# Designing a minibinder against an IclR-type helix-turn-helix protein

The starting design was a minibinder of 76 residues that laid two helices against its target, an HTH iclR-type domain-containing protein from Enterobacterales. The target sequence here may cover just one domain of that protein.

Target: MAKPAGKSPSAARTARILKVLSGRTNTGMTAGEIADAAGIPATRISELLDALQEEDLIIEVYTPEGSNTQRYAHSMEMLQIAYKCIREDKLIQQRLEQKQKILIAGAGK

Starting design: SEEERRRRFNALMAKLQPLEDEGKAIEKQIKAIPKEERAEGAKGELQAAFKSLSAQQATVNDQVMATFAAIMVVES

Every structure and outcome we will discuss was predicted by a model, and none came from an experiment.

The binder's first helix ran along the target's helical stretch from Lys101 back to Met76, then reached its strand residues Ile59 and Glu60. The second helix returned past the target's Val61 and Tyr62, crossed the loop at Thr25 and Asn26, and finished near Tyr83, Ile86 and Lys90. Each new design was made by mutating the best binder so far, which we will call the working design.

## Gln57→Arg

When Gln57→Arg was applied, contact with the target was predicted to strengthen. The glutamine, on the binder's second helix, had only grazed the target's Met76. Arginine hydrogen-bonded to the backbone of the target's Thr25 and His74 and rested against its Val61. A long side chain tipped with hydrogen-bond donors suits exposed backbone carbonyls, so it plausibly helped by spanning loop and strand. This became the working design.

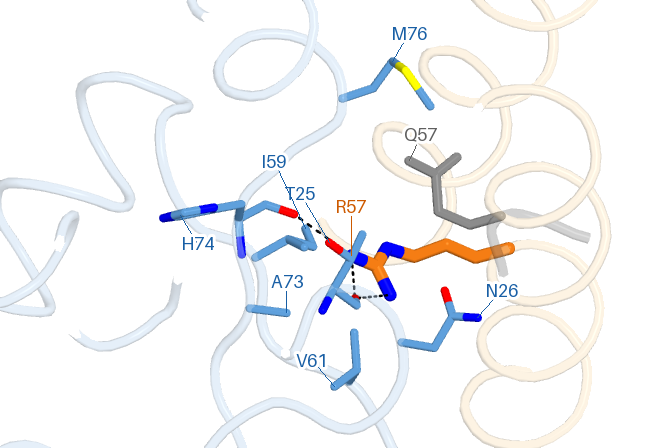
Gln57→Arg, with the old side chain in gray, the new one in orange, and target residues including Thr25, Val61, His74 and Met76 in blue. The close-ups each come from a single predicted structure, whose polar contacts are dashed; the text counts only contacts that most of the models share.

## Arg57→Lys and Asp62→Tyr

Once Arg57→Lys and Asp62→Tyr were made, the modelled interaction was undermined. Lysine kept the positive charge and the bond to the target's His74, but lost the one to Thr25. Farther along the helix, tyrosine gave up the aspartate's hydrogen bond to the target's Asn26 and found no lasting partner. Both mutations loosened ties to the same loop, so either could have been responsible. Neither was kept.

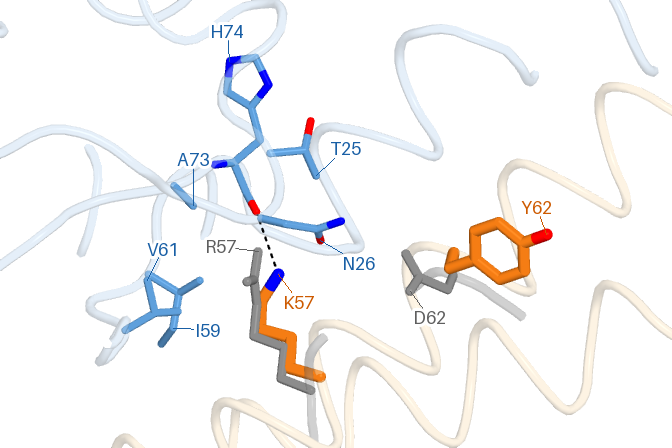
Arg57→Lys and Asp62→Tyr beside the target's Thr25, Asn26, Ile59, Val61 and His74.

## Ala39→Asn and Lys51→Phe

Under Ala39→Asn and Lys51→Phe, the predicted affinity hardly moved. Asparagine, late in the first helix, turned a faint contact with the target's Gln70 into a hydrogen bond. Phenylalanine leaned on the target's Tyr62 as lysine had. The new bond may have done little more than replace one to water, and the working design stayed as it was.

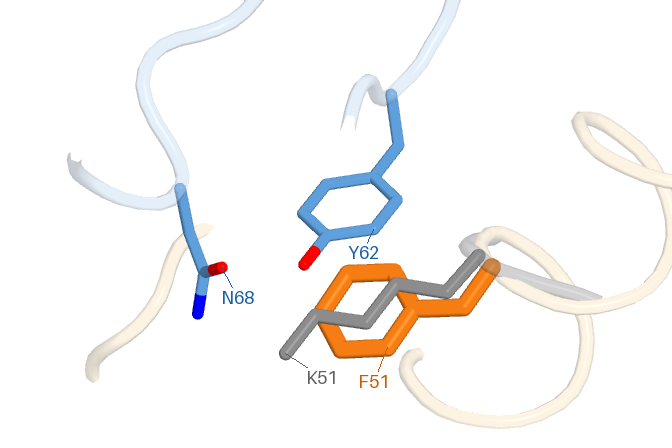
Lys51→Phe with the target's Tyr62 and Asn68.

## Ala39→Tyr, Arg57→Phe, Val64→Leu and Met72→Trp

After Ala39→Tyr, Arg57→Phe, Val64→Leu and Met72→Trp, computed binding was reduced. The tyrosine gained a hydrogen bond to the target's Glu60, and leucine took over valine's contact with its Met76. Phenylalanine lay against the target's Ile59 and Met76 but could not make arginine's backbone bonds, while tryptophan lost methionine's hold on Ile86 and Lys90. Losing the arginine was a likely cost, though we cannot separate it from the rest. The set was dropped.

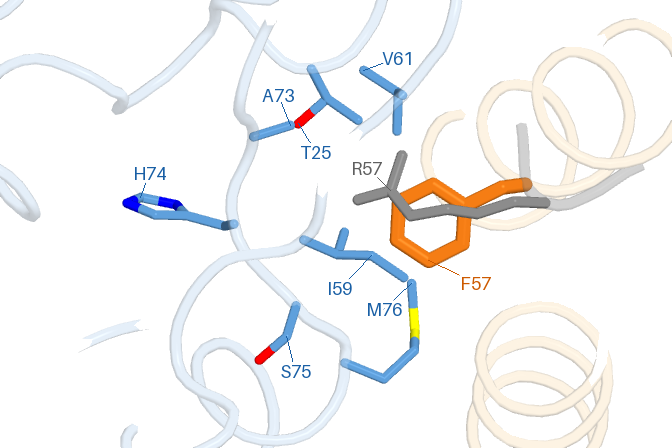
Arg57→Phe among the target's Thr25, Ile59, Val61, His74 and Met76.

## Phe9→Ala, Lys24→Asn, Glu40→His and Ser54→Tyr

With Phe9→Ala, Lys24→Asn, Glu40→His and Ser54→Tyr, the binder was expected to grip the target less well. Alanine removed a light contact with the target's Leu91 and Gln94. Asparagine still bonded to the target's Gln80 but no longer reached Glu77, and histidine added a backbone bond to its Asn68. Tyrosine bonded to the target's backbone at Glu60 instead of Tyr62, and the binder's Phe50 lost touch with the target's Glu60 and Val61. The larger ring may have crowded that neighbour. None of these mutations went forward.

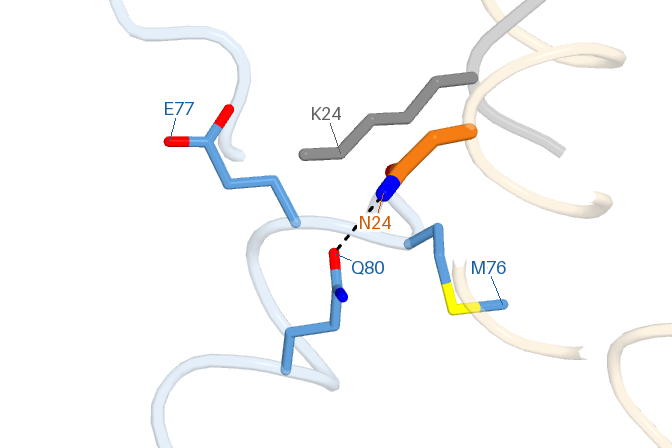
Lys24→Asn next to the target's Met76, Glu77 and Gln80.

## Ile30→Tyr

When Ile30→Tyr was applied, the predicted hold on the target weakened. Isoleucine, on the first helix, had sat against the target's Ile59, whereas tyrosine met its Val61. Meanwhile the binder's Phe50 came away from the target's Glu60 and Val61, and the binder's Ser54 lost its packing against the target's Tyr62. This single mutation suggested that a compact hydrophobic side chain fitted here and a large ring disturbed its neighbours. Isoleucine stayed.

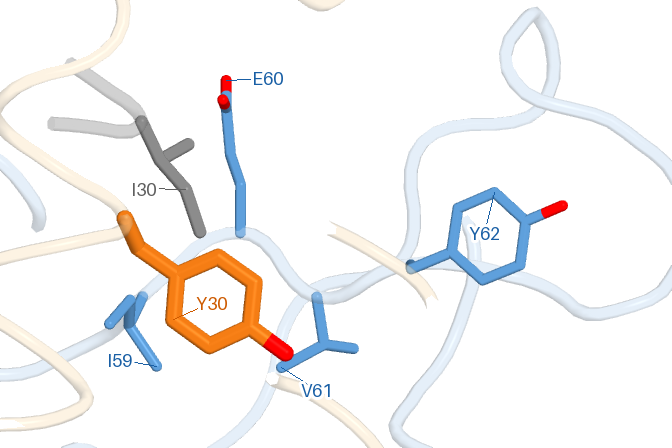
Ile30→Tyr with the target's Ile59, Glu60, Val61 and Tyr62.

## Met13→Trp, Leu16→Lys, Glu27→Phe and Phe50→His

Once Met13→Trp, Leu16→Lys, Glu27→Phe and Phe50→His were made, the predicted interaction was severely undermined. The binder could not be placed reliably, so we can only consider what was removed. Methionine had touched the target's Arg87, leucine had brushed its Tyr83, and phenylalanine had covered its Glu60 through Tyr62. Glutamate had nestled among the target's Ile59, Ser75 and Met76, making a backbone hydrogen bond to Met76 that a phenyl ring cannot supply. No single cause could be picked out, and the design was discarded.

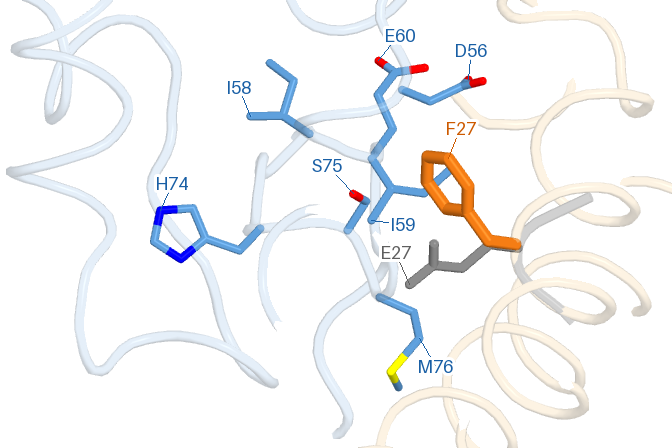
Glu27→Phe, with the variant laid onto the earlier design's pose, near the target's Ile59, Ser75 and Met76.

## Glu40→Ser and Phe50→Tyr

Under Glu40→Ser and Phe50→Tyr, the computed affinity stayed about level. Serine touched the target's Asn68 as glutamate had. Tyrosine kept a ring against the target's Val61 and Tyr62 and hydrogen-bonded to their backbone, but left its Glu60. Gains and losses may have cancelled, and neither mutation was adopted.

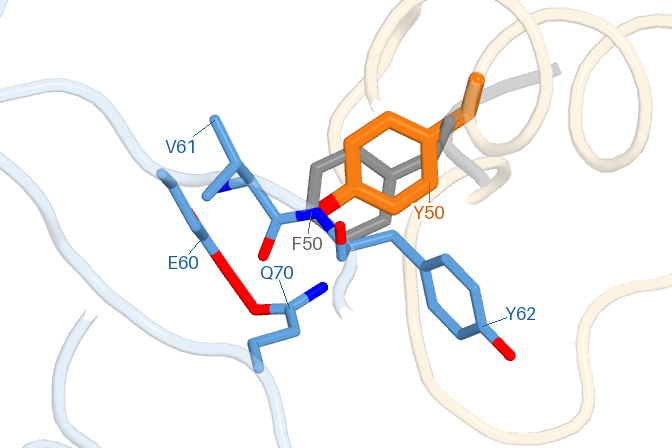
Phe50→Tyr beside the target's Glu60, Val61, Tyr62 and Gln70.

## Arg5→Lys, Lys31→Tyr, Glu40→Leu and Lys51→Thr

Predicted binding fell after Arg5→Lys, Lys31→Tyr, Glu40→Leu and Lys51→Thr. Binder position 5 had no stable contact either way. Leucine met the target's Asn68 and Thr69, and threonine stayed on its Tyr62. The clearest chemical change was at binder position 31, where tyrosine traded a salt bridge with the target's Asp56 for a backbone bond to Ile58. That lost charge pair could have contributed, and the working design was retained.

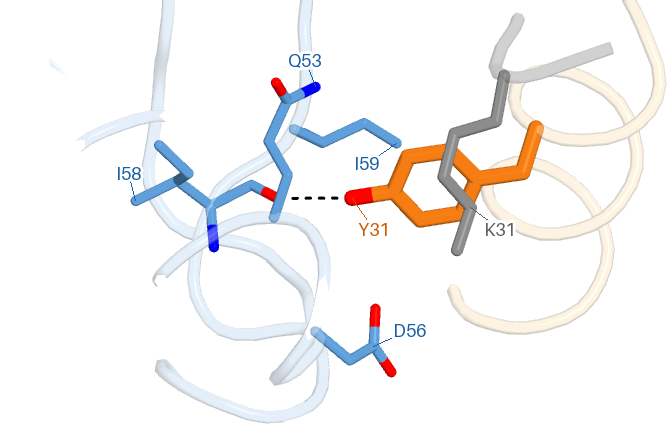
Lys31→Tyr with the target's Gln53, Asp56, Ile58 and Ile59.

## Met72→Trp

With Met72→Trp alone, the binder was predicted to grip about as well as before. Near the end of the second helix, tryptophan kept methionine's contact with the target's Ile86 but not with Lys90. The added bulk brought no clear benefit and was not kept. It also seemed unlikely, by itself, to explain the decline of the earlier design that contained it.

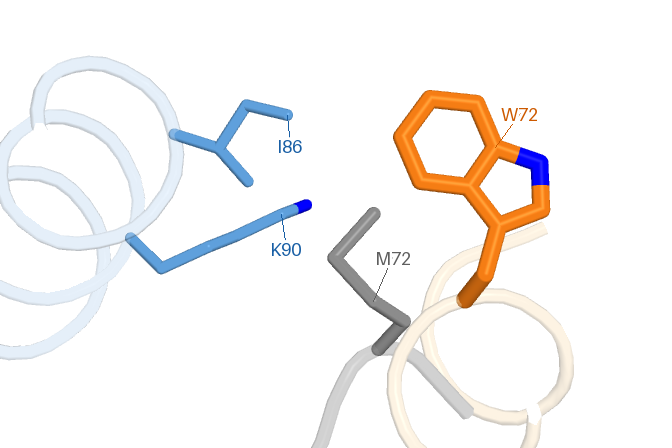
Met72→Trp near the target's Ile86 and Lys90.

## Met13→Glu and Phe50→Met

When Met13→Glu and Phe50→Met were applied, the modelled interaction strengthened. At binder position 13, methionine had simply rested on the target's Arg87. Glutamate formed a salt bridge with that arginine and a hydrogen bond to the target's Tyr83. At position 50, methionine held the target's Glu60 and Tyr62 but let go of Val61. The polar pairing offered the readier explanation, although neither mutation was tested alone. Both entered the working design.

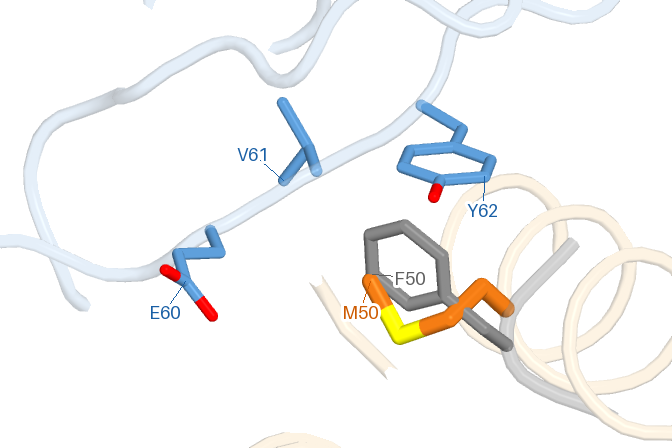
Phe50→Met alongside the target's Glu60, Val61 and Tyr62.

## Lys35→Asn

Once Lys35→Asn was made, the predicted interaction was essentially preserved. The lysine, late in the first helix, had formed a salt bridge with the target's Asp50, while asparagine only skimmed its Glu60. That bridge apparently contributed little, as often happens when water competes for surface charges. The working design kept its lysine.

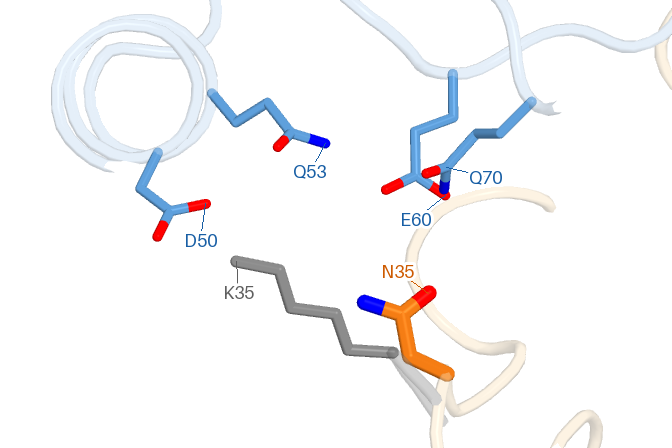
Lys35→Asn with the target's Asp50, Gln53, Glu60 and Gln70.

## Glu20→Phe, Pro34→Arg, Met50→Phe and Asn61→Val

Under Glu20→Phe, Pro34→Arg, Met50→Phe and Asn61→Val, the predicted affinity moved upward. At binder position 20, phenylalanine gave up a hydrogen bond to the target's Gln80 but spread across its Met76, Leu79, Gln80 and Tyr83. From the other helix, valine exchanged a hydrogen bond to the target's Asn26 for close contact with Thr25, Asn26 and Leu79. Both brought nonpolar surface to a largely hydrophobic patch, which probably suited it.

Arginine added a salt bridge to the target's Glu60 where proline had made no lasting contact, and the binder's restored Phe50 regained the target's Val61. The credit belonged to the group, and all four mutations entered the working design.

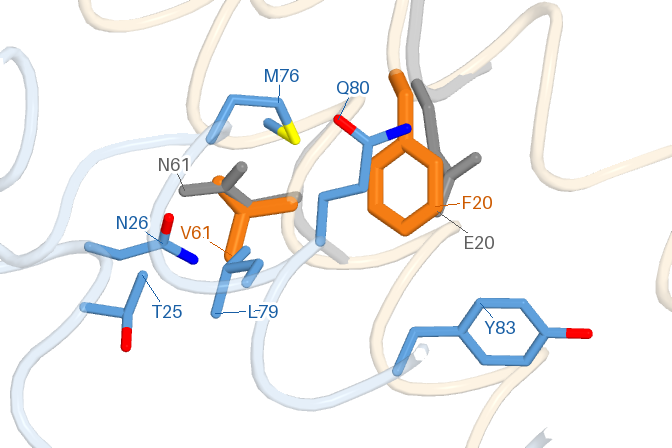
Glu20→Phe and Asn61→Val among the target's Thr25, Asn26, Met76, Leu79, Gln80 and Tyr83.

## Glu75→Leu

After Glu75→Leu, computed binding was about unchanged. The glutamate, near the binder's C-terminus, had lain against the target's Lys90. Leucine made only glancing contact with the target's Ile86, Lys90 and Gln93, perhaps finding too little to bury itself against. It was not carried forward.

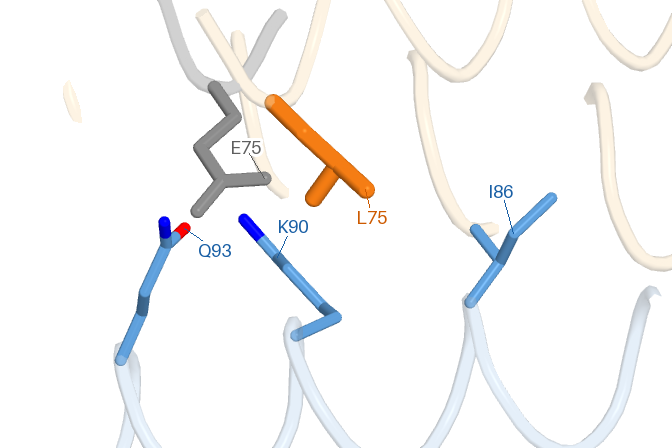
Glu75→Leu near the target's Ile86, Lys90 and Gln93.

## Phe20→Lys, Glu27→Ser, Arg34→Pro and Arg57→Ile

With Phe20→Lys, Glu27→Ser, Arg34→Pro and Arg57→Ile, the binder's predicted grip was far worse. No trustworthy arrangement of the complex emerged, so the new contacts were unknown. The mutations removed the ring over the target's hydrophobic patch, the glutamate bonded to its Met76 backbone, a salt bridge to its Glu60, and the arginine linking its Thr25 and His74. Losing so many attachments together plausibly explained the size of the drop. The design was set aside.

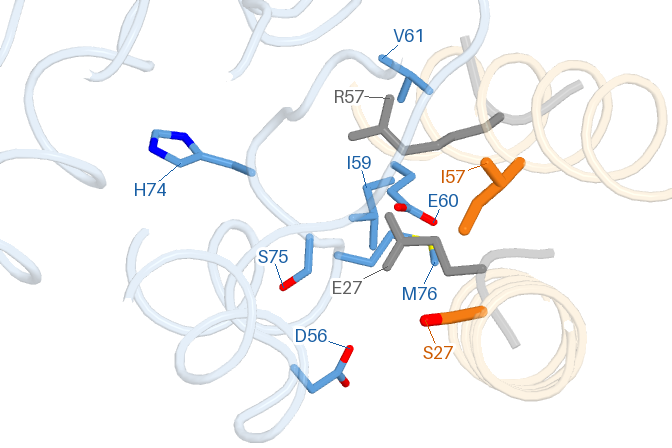
Arg57→Ile and Glu27→Ser with the target's Ile59, Val61, His74, Ser75 and Met76.

## Phe20→His, Ser54→Thr, Arg57→Tyr and Phe68→Leu

When Phe20→His, Ser54→Thr, Arg57→Tyr and Phe68→Leu were applied, binding was predicted to weaken greatly. Histidine still touched the target's Leu79 and Gln80 but lost Met76 and Tyr83. Tyrosine bonded to the target's backbone at His74 and Met76, leaving Thr25 without arginine's bond. Threonine and leucine kept their predecessors' contacts with the target's Tyr62 and Tyr83, respectively. Binder positions 20 and 57 were thus the likelier sources of the loss, and the working design stood.

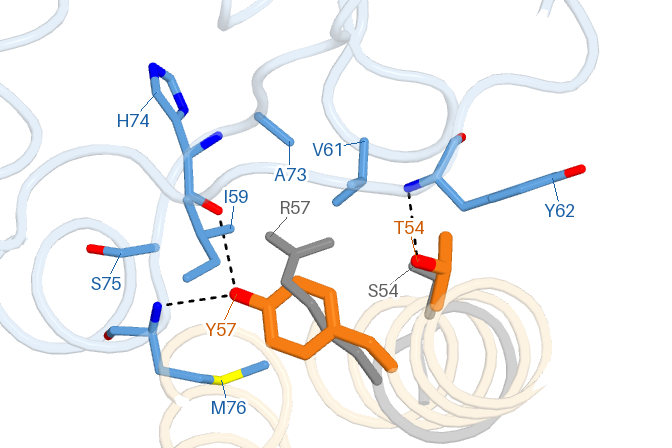
Arg57→Tyr and Ser54→Thr beside the target's Ile59, Val61, Tyr62, His74 and Met76.

## Lys51→Glu

Once Lys51→Glu was made, the modelled interaction remained much as in the working design. Both side chains leaned from the second helix onto the target's Tyr62, so charge seemed to matter little here. Lysine was retained.

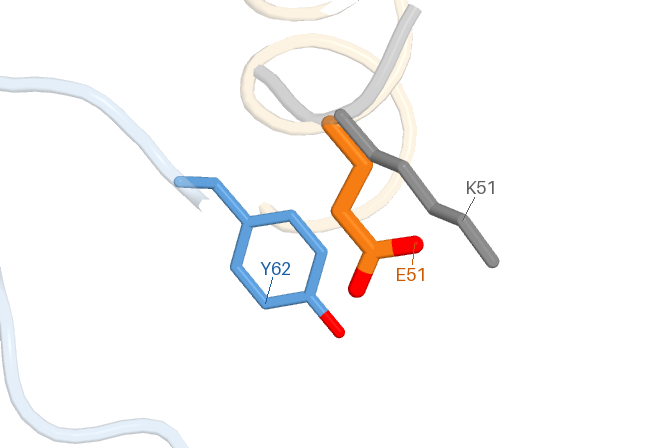
Lys51→Glu next to the target's Tyr62.

## Met65→Tyr

Under Met65→Tyr, the expected affinity scarcely shifted. Tyrosine, on the second helix, kept methionine's contact with the target's Leu79 and added packing and a hydrogen bond with its Thr25. The contacts did not explain why this brought no gain, and the mutation was not adopted.

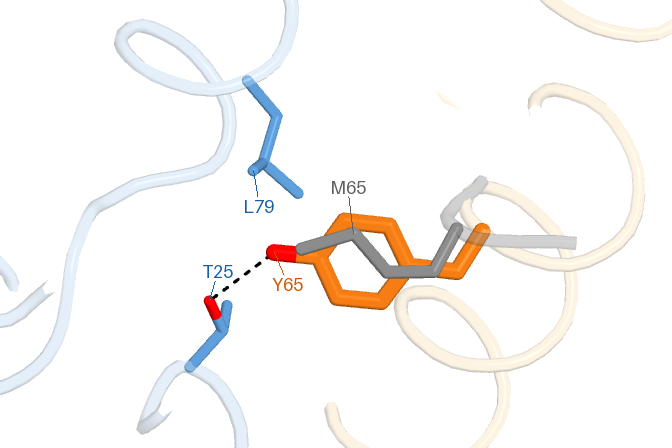
Met65→Tyr with the target's Thr25 and Leu79.

## Met13→Glu, Glu20→Phe, Pro34→Arg, Gln57→Arg and Asn61→Val together

The best design overall carried these five mutations, with position 50 back at its original phenylalanine. It was predicted to bind far better than the starting design, and its interface was modelled with confidence.

Final design: SEEERRRRFNALEAKLQPLFDEGKAIEKQIKAIRKEERAEGAKGELQAAFKSLSAQRATVVDQVMATFAAIMVVES

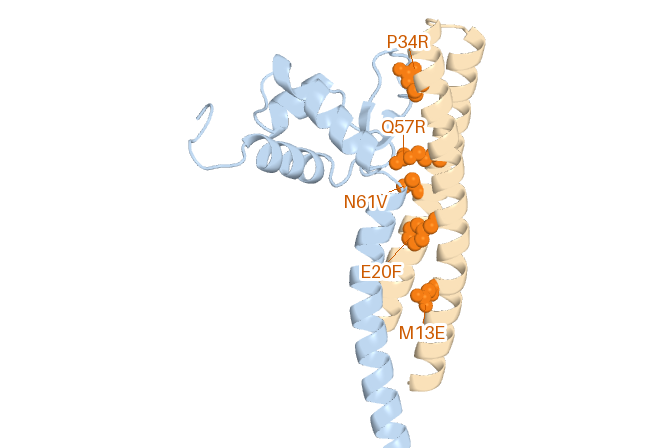
The whole final complex, with the target in pale blue, the binder in pale orange, and side chains that differ from the start as orange spheres.

So what did this target want from a binder? The predictions most directly favored arginine at binder position 57, reaching the target's backbone at Thr25 and His74. It helped on its own, and every design that replaced it fared worse, though always alongside other mutations. They also favored a compact hydrophobic residue at position 30, against the target's Ile59.

On evidence from grouped mutations, the predictions favored phenylalanine at binder position 20 and valine at 61 around the target's Leu79. Charged binder residues surrounded that patch: Glu13 by the target's Tyr83 and Arg87, Glu27 at its Met76 backbone, and Lys31 and Arg34 facing its acidic Asp56 and Glu60. The binder's Phe50 and small Ser54 covered the target's Glu60 through Tyr62, although position 50 accepted other large side chains.

Binder positions 35, 51, 65, 72 and 75 each tolerated a substitution without predicted gain. What the predictions argued against was placing a bulky ring at position 30, and perhaps at 54, or removing several of the central side chains at 20, 27 and 57 at once.